User: The target is the Ig-like C2-type domain of mouse neogenin.

Target sequence: PEEIVDLVFLMRPSSMMKVTGQSAVLPCVVSGLPAPVVRWMKNEEVLDTESSGRLVLLAGGCLEISDVTEDDAGTYFCIADNGNKTVEAQAELT

Starting antibody Fv, numbered sequentially along each chain: VH: QVKLVESGGGVVQPGRSLRLSCEASGFKLKDYDIHWVRQAPGKGLEWVAVILYIEGLKYYADSVKGRFTISRDNSKNTVFMQMDSLRAEDTAVYYCHRSFGVRSVRFNYWGQGTLVTVSS VL: DIQMTQSPSTLSASVGDRVTITCRASQSIEDELAWYQQKAGKAPKLLIYKADNLKSGVPSRFSGSGSETDFTLTISSLQPDDVATYYCQQNYTLPLTFGQGTKVEIK

The two are predicted to dock like this:
């Protein structure tokens, strides 16, 4: 029989303040079965992690932002979804 | 500007087929789940189906399962719903809407709907 | 399937009145409840998500409350622009289900 385990955050993103040029890592680590897929949004827009070298989606769902600029400030929203259940969290980067 | 436009509605006899289209602009459809919700004239809203951004995952309401098929063509930025073996009770305005998360509502945008009428 | 029951089906009130619409789920849905406004000939518009969070751009006279099975949408001072049909929707599990709607009219 298929095993189903509720989605539970192991690590949530926390709001943080960064200075220009630093790196920021926003964790979004979720356990559960079926294994969830994590996606990120900034200010209600899906982040493009494929074409920017500064925005990297790390294994496990964490978002890394290198060389932070003033334009990176905003509300970051992650969602973990396995087709059955969904969990979500958000944090501010200032 | 996020926009969804449904098309393909019309008047058909029971037992016949129609294919609805939901064309997106202002965002990449591949990043979102797309739902169909219908509303019979003068009645409430009924969820019909969803195709997830996760490849291969689709869910249907029991009332349409086996008769309706949802599909996605990311190159056309369009979701289709093939409706076979149509019945009078399928008469409705059909809306598509996007979601970010299969059950999330927060970032949804809805189209204006397309009318399907099934009558003899 | 989770059934959503709205009350009342039709509501008539005067401009300025406080209006309350209730929605009951057939089982606990935690806080996964949305409220929509639908005006004639238009698609539904999200007002409230997660039971009590006001969607950006929605007038502050709208508010939501409740959890588990019993939920309420309140319009603190009814305006002519609020004439519409209102639906609750659970988004706790598939199939997503809606209440039957509440038609709000001005006397």
């Amino acid at each position: 029989p298929e095993e189903i385990v509720d989605l539970v955050f192991l690590m949530r993103p926390s709001s943080m303040m960064k200075v220009t040029g630093q790196s920021a890592v926003l964790p979004c680590v979720v356990s559960g079965l079926p294994a969830p897929v994590v996606r990120w949004m900034k200010n209600e827009e899906v982040l493009d992690t494929e074409s920017s070298g500064r925005l990297v989606l790390l294994a496990g769902g964490c978002l890394e932002i290198s060389d932070v600029t003033e334009d990176d400030a905003g509300t970051y929203f992650c969602i973990a979804d396995n087709g059955n259940k969904t969990v979500e969290a958000q944090a501010e980067l200032t | 500007q996020v926009k969804l436009v449904e098309s393909g509605g019309g008047v058909v006899q029971p037992g016949r087929s129609l294919r609805l289209s939901c064309e997106a602009s202002g965002f990449k459809l591949k990043d979102y789940d797309i739902h169909w919700v219908r509303q019979a004239p003068g009645k409430g809203l009924e969820w019909v189906a969803v195709i997830l951004y996760i490849e291969g995952l689709k869910y249907y309401a029991d009332s349409v399962k086996g008769r309706f098929t949802i599909s996605r063509d990311n190159s056309k930025n369009t979701v289709f719903m093939q409706m076979d073996s149509l019945r009078a009770e399928d008469t409705a305005v059909y809306y598509c809407h996007r979601s970010f998360g299969v059950r999330s509502v927060r970032f949804n945008y809805w189209g204006q709907g397309t009318l399907v009428t099934v009558s003899s | 399937d989770i059934q959503m029951t709205q009350s009342p089906s039709t509501l008539s009130a005067s401009v300025g009145d406080r209006v309350t619409i209730t929605c009951r789920a057939s089982q606990s849905i935690e806080d996964e409840l949305a409220w929509y406004q639908q005006k004639a000939g238009k698609a539904p518009k999200l007002l409230i998500y997660k039971a009590d969070n006001l969607k950006s751009g929605v007038p502050s006279r709208f508010s939501g409350s409740g959890s588990e099975t019993d939920f309420t949408l309140t319009i603190s001072s009814l305006q002519p622009d609020d004439v519409a049909t209102y639906y609750c929707q659970q988004n706790y599990t598939l199939p997503l289900t809606f209440g039957q709607g509440t038609k709000v009219e001005i006397k």

Expert: All structures and binding effects here are computed predictions, and none is a measurement.

User: The first trial changes heavy-chain D to S at position 33 and S to T at position 104. What happens?

Expert: The variant is predicted to bind worse, so the starting design remains the current lead. Heavy-chain D33, in CDR-H1, forms a salt bridge with target R39, while S104, in CDR-H3, only grazes target I79 and E88. The variant has no reliable placement, but losing the charge pair is a plausible cause.

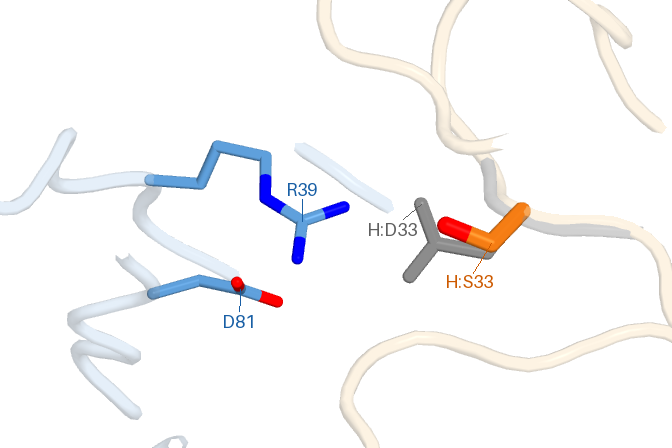
Heavy-chain D to S at position 33 near target R39 and D81, with the old side chain gray, the new one orange and target residues blue. In every panel, a dashed line is a polar contact in that particular model; some don't hold up in repeat predictions, and the text doesn't count them.

User: What about heavy-chain K to Y at position 30, V to D at 102 and R to L at 103?

Expert: Predicted affinity is far lower, and the binding geometry becomes uncertain. In the current lead, heavy-chain K30 skims target E50, V102 makes a backbone hydrogen bond to target D81, and R103 lies against target N84 and K85. An aspartate at 102 may be repelled by D81, though the substitutions cannot be separated.

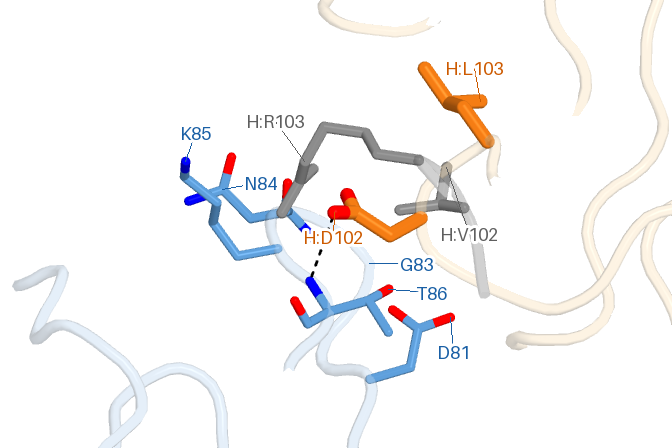
Heavy-chain V to D at 102 and R to L at 103 near target D81, N84 and K85.

User: And heavy-chain K to R at position 30, D to L at 31 and R to Q at 103?

Expert: The modelled interaction gets stronger, and this becomes the current lead. Heavy-chain R30 forms salt bridges with target D48 and E50. L31 keeps the backbone hydrogen bond to target R39 and rests against target V46 and now D48. Q103 trades a hydrogen bond to the target's N84 backbone for one to its T86 backbone. The set probably suits the local charges, removing an acid near target D48 and a base beside target K85.

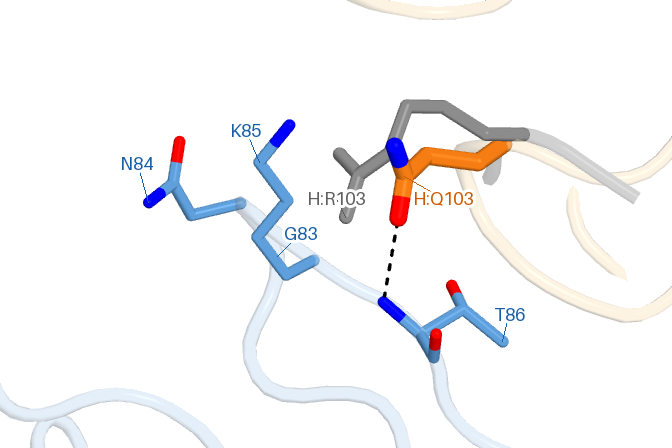
Heavy-chain R to Q at 103 beside target N84, K85 and T86.

User: Next are heavy-chain K to R at position 28 and I to Q at 54, with light-chain Y to E at 92.

Expert: This variant is inferior by the score. Heavy-chain R28 keeps the salt bridge to target D48 but loses lysine's hydrogen bond to target S51. In CDR-H2, I54 sits against target V37, D81 and N82, whereas glutamine hardly reaches the surface. Light-chain E92 gains a salt bridge with target K85, which apparently does not offset the losses.

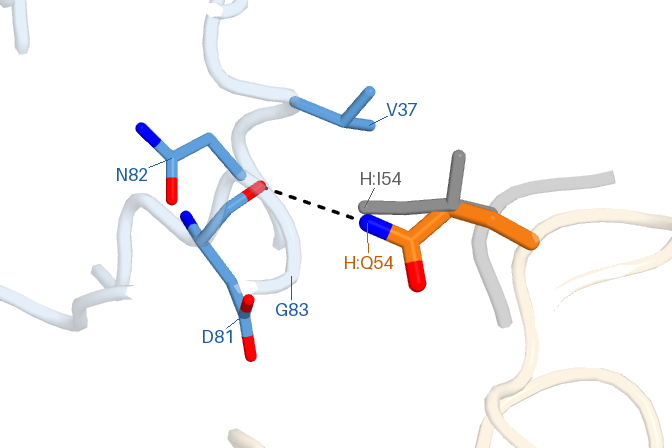
Heavy-chain I to Q at 54 near target V37, D81 and N82.

User: How do heavy-chain Y to E at position 32 and D to E at 33 fare?

Expert: Predicted affinity is about the same, and the current lead stays. Heavy-chain E32 touches target V46, as tyrosine does. E33 preserves both the salt bridge to target R39 and the like-charge proximity to target D81, so either acid seems workable here.

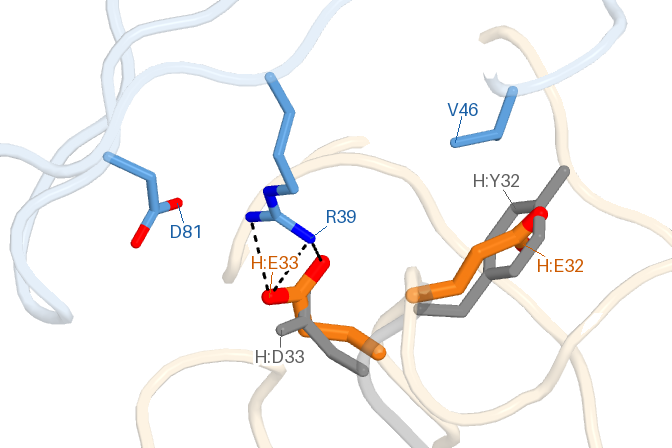
Heavy-chain Y to E at 32 and D to E at 33 near target R39, V46 and D81.

User: What about heavy-chain Y to F at position 32 and Y to I at 53?

Expert: The pair is predicted to bind worse. Heavy-chain F32 adds contact with target M41, but I53 keeps only target R39, whereas tyrosine also covers target V37. Heavy-chain I54 also slips off target D81. These shifts do not reveal which substitution is responsible.

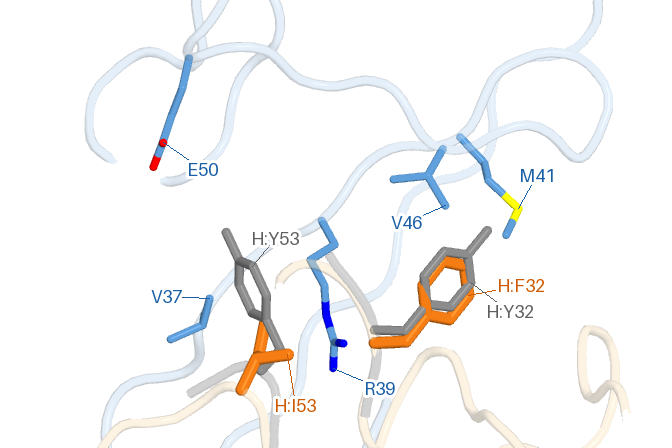
Heavy-chain Y to F at 32 and Y to I at 53 near target V37, R39, M41 and V46.

User: And heavy-chain K to Y at position 28, Y to E at 53 and L to S at 57?

Expert: The modelled interaction gets much weaker, with no trustworthy arrangement of the complex. Tyrosine cannot replace heavy-chain K28's salt bridge to target D48, and glutamate puts a charge where Y53 meets the nonpolar target V37. Either could matter, while heavy-chain L57 only brushes target G83.

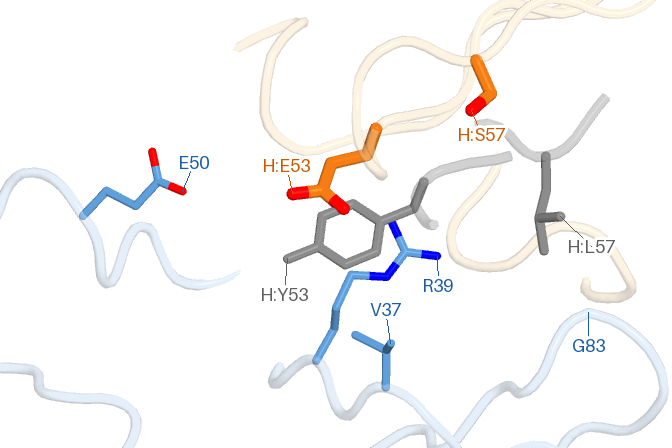
Heavy-chain Y to E at 53 and L to S at 57 near target V37, R39 and G83.

User: Now heavy-chain Y to E at position 32 and Y to I at 53, plus light-chain Y to F at 92?

Expert: This combination is superior by the score and becomes the current lead. The substituted residues do not explain why: heavy-chain E32 sits near the like-charged target E45, I53 loses target V37, and light-chain F92 loses a backbone hydrogen bond to target K85. The gain may come from CDR-H3 settling differently, since R98 now hydrogen-bonds to the target's E44 backbone, V102 meets target K85 and R106 meets target F77.

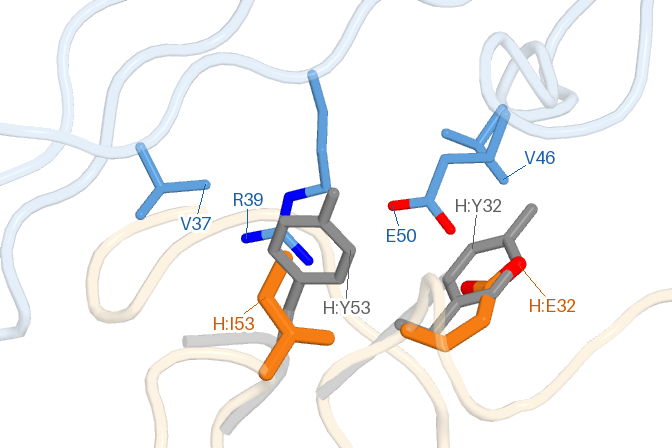
Heavy-chain Y to I at 53 and Y to E at 32 near target V37, R39 and V46.

User: What follows from heavy-chain E to Y at position 32, I to V at 54 and E to G at 55?

Expert: Predicted affinity is lower. Heavy-chain Y32 hydrogen-bonds to target E45 and the V46 backbone, V54 retains target V37 and N82, and position 55 has no lasting contact either way. The cost may lie in CDR-H3, where R98 loses its bond to target E44, R106 its salt bridge to target E88 and F107 its contact with target I79.

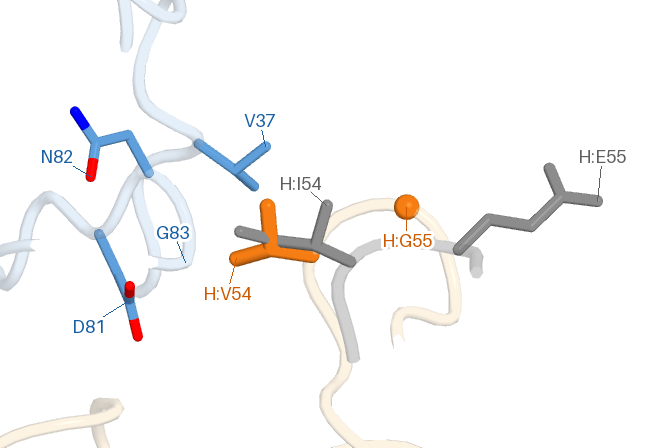
Heavy-chain I to V at 54 and E to G at 55 near target V37, D81 and N82.

User: And heavy-chain I to V at position 53, V to I at 102 and F to R at 107?

Expert: The variant is predicted to bind far worse and cannot be placed reliably. In the current lead, heavy-chain I53 touches target R39, V102 fits along target D81 to T86, and F107 covers target M41, E44, F77 and I79. A charged arginine on that largely hydrophobic patch is the likeliest problem, though it is not tested alone.

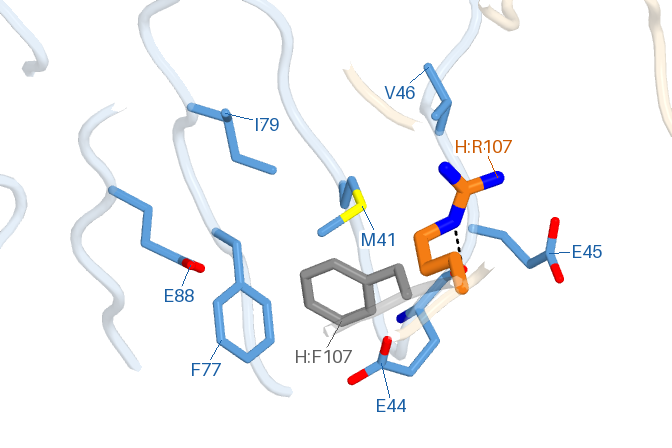
Heavy-chain F to R at 107 near target M41, E44, F77 and I79.

User: What about heavy-chain F to L at position 100 and G to T at 101?

Expert: The pair is far inferior by the score, and its geometry is unresolved. Heavy-chain F100 lies against target R39, M41 and V46, while G101 lightly touches target R39, D81 and T86. Threonine might crowd that space or restrict a bend that glycine allows, but the leucine could also contribute.

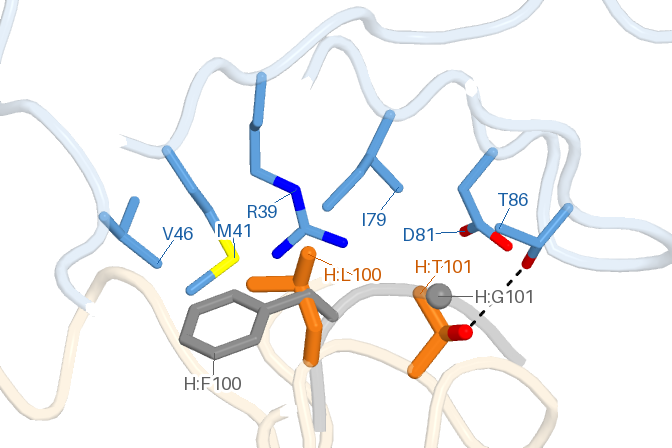
Heavy-chain F to L at 100 and G to T at 101 near target R39, M41, D81 and T86.

User: Suppose the heavy chain takes R to K at position 30, L to D at 31 and E to Y at 32.

Expert: The modelled interaction gets weaker. Heavy-chain K30 lacks arginine's salt bridges to target D48 and E50, and D31 loses contact with D48, although Y32 regains target V46. The salt bridges from heavy-chain K28 to target D48 and heavy-chain D33 to target R39 also disappear, suggesting that these CDR-H1 contacts support one another.

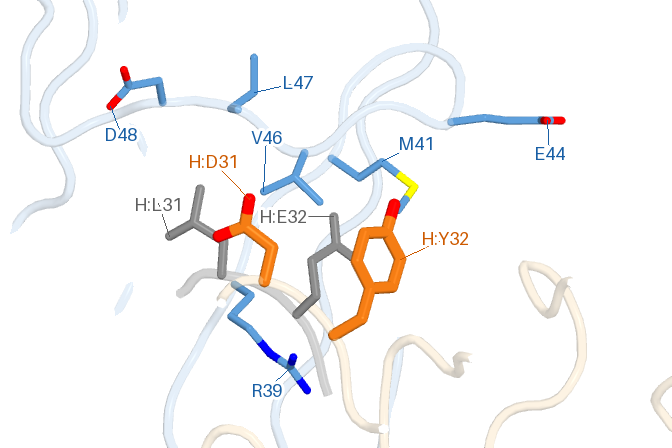
Heavy-chain L to D at 31 and E to Y at 32 near target R39, V46 and D48.

User: And heavy-chain E to Y at position 32 with V to I at 102?

Expert: Predicted affinity is essentially unchanged, so the current lead stays. Heavy-chain Y32 rests on target V46 and hydrogen-bonds to its backbone. The larger I102 loses valine's backbone hydrogen bonds to target D81 and T86 and only skims that loop. A gain and a loss may be cancelling.

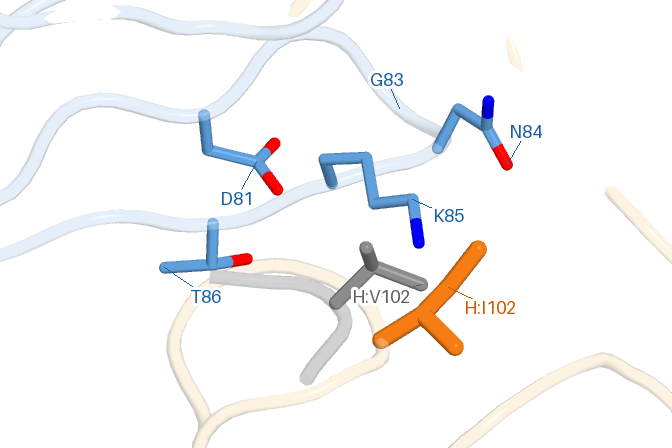
Heavy-chain V to I at 102 beside target D81, G83, N84 and T86.

User: How about heavy-chain E to L at position 32, D to S at 33 and L to Y at 52?

Expert: This variant is predicted to bind worse. Heavy-chain L32 makes little contact, and S33 gives up the salt bridge to target R39. Y52 gains a hydrogen bond to the target's G83 backbone, but heavy-chain Y59 loses its own bond there. As in the first trial, serine at 33 accompanies a decline, which suggests the acid matters.

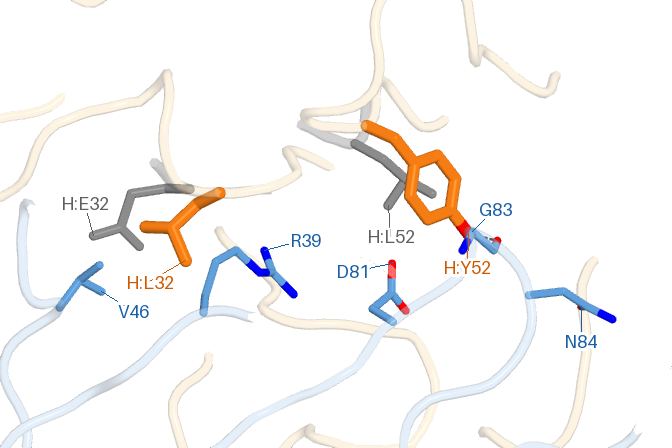
Heavy-chain L to Y at 52 and E to L at 32 near target R39, V46 and G83.

User: Next are heavy-chain D to E at position 33, G to E at 101 and Q to D at 103.

Expert: Predicted affinity is much lower, with no dependable model of the complex. Heavy-chain E33 is tolerated in an earlier trial, so suspicion falls on CDR-H3. Acids at 101 and 103 could be repelled by target D81 and E88 and disturb the hydrogen bonds that heavy-chain Q103 makes with target T86.

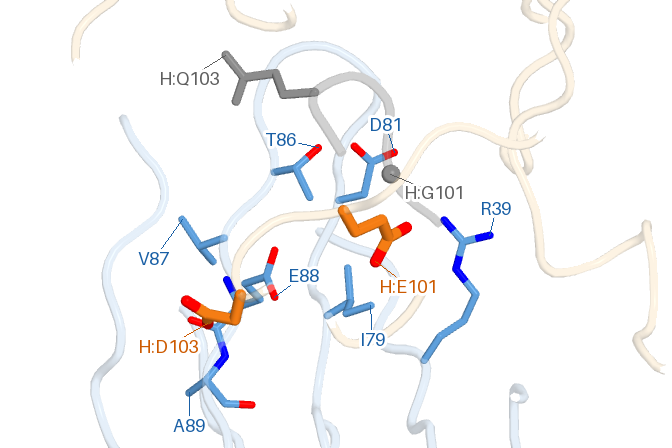
Heavy-chain Q to D at 103 and G to E at 101, overlaid on the current lead's pose, near target D81, T86 and E88.

User: What about heavy-chain R to Y at position 30, R to Q at 98 and G to S at 101?

Expert: The modelled interaction gets far weaker, and the placement is again uncertain. The variant removes the charges that pair heavy-chain R30 with target D48 and E50, and heavy-chain R98 with target E45. It also replaces G101, so lost salt bridges and an altered loop are both possible causes.

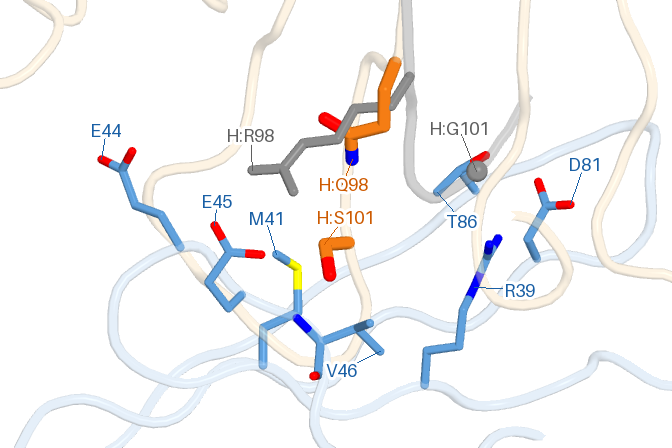
Heavy-chain G to S at 101 and R to Q at 98, overlaid on the current lead's pose, near target E44, E45 and D81.

User: And heavy-chain E to Y at position 32 with F to V at 100?

Expert: The pair is predicted to bind better and becomes the current lead. Heavy-chain Y32 replaces a like-charge approach to target E45 with hydrogen bonds to E45 and the V46 backbone. V100 keeps target R39, M41 and V46 and adds I79, so a large ring seems unnecessary. Heavy-chain K28 also gains a hydrogen bond to target S51. Y32 brings no net gain in other combinations, so the benefit may depend on this pairing.

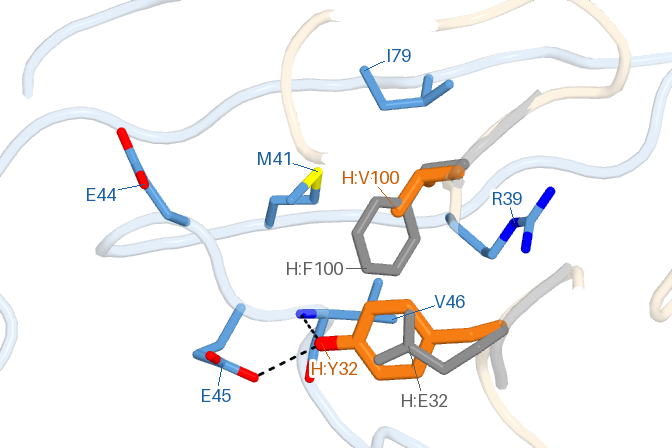
Heavy-chain F to V at 100 and E to Y at 32 near target M41, E45, V46 and I79.

User: Which design is best overall?

Expert: That last variant, which has a confidently modelled interface and is predicted to bind far better than the start. It carries heavy-chain R30, L31, I53, V100 and Q103 and light-chain F92, with the original heavy-chain Y32 restored.

Its sequence: VH: QVKLVESGGGVVQPGRSLRLSCEASGFKLRLYDIHWVRQAPGKGLEWVAVILIIEGLKYYADSVKGRFTISRDNSKNTVFMQMDSLRAEDTAVYYCHRSVGVQSVRFNYWGQGTLVTVSS VL: DIQMTQSPSTLSASVGDRVTITCRASQSIEDELAWYQQKAGKAPKLLIYKADNLKSGVPSRFSGSGSETDFTLTISSLQPDDVATYYCQQNFTLPLTFGQGTKVEIK

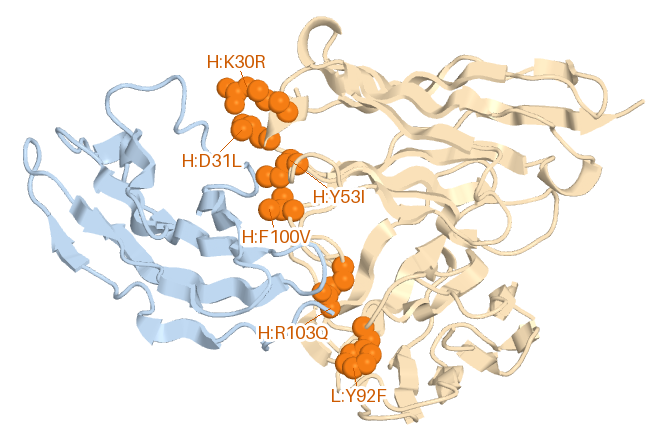
The final complex, with the target pale blue, the binder pale orange and side chains that differ from the start as orange spheres.

User: What does this target want from a binder?

Expert: The predictions favor basic side chains facing its acidic loop: heavy-chain K28 and R30 at target D48 and E50, and heavy-chain R98 at target E45. Heavy-chain Y32 adds hydrogen bonds there, and an acid at heavy-chain 33 pairs with target R39.

They also favor nonpolar heavy-chain residues over the hydrophobic face: L31 at target V46, I54 at target V37, V100 at target M41 and I79, and F107 at target M41 and F77. Along target D81 to T86, the preferred heavy-chain run is a flexible G101, a compact V102 and a neutral, polar Q103.

The things to avoid are acids at heavy-chain 101 to 103, any replacement of G101, a charge at 107 and loss of the CDR-H1 salt bridges. Every trial combines substitutions, so these preferences for individual positions remain inferences.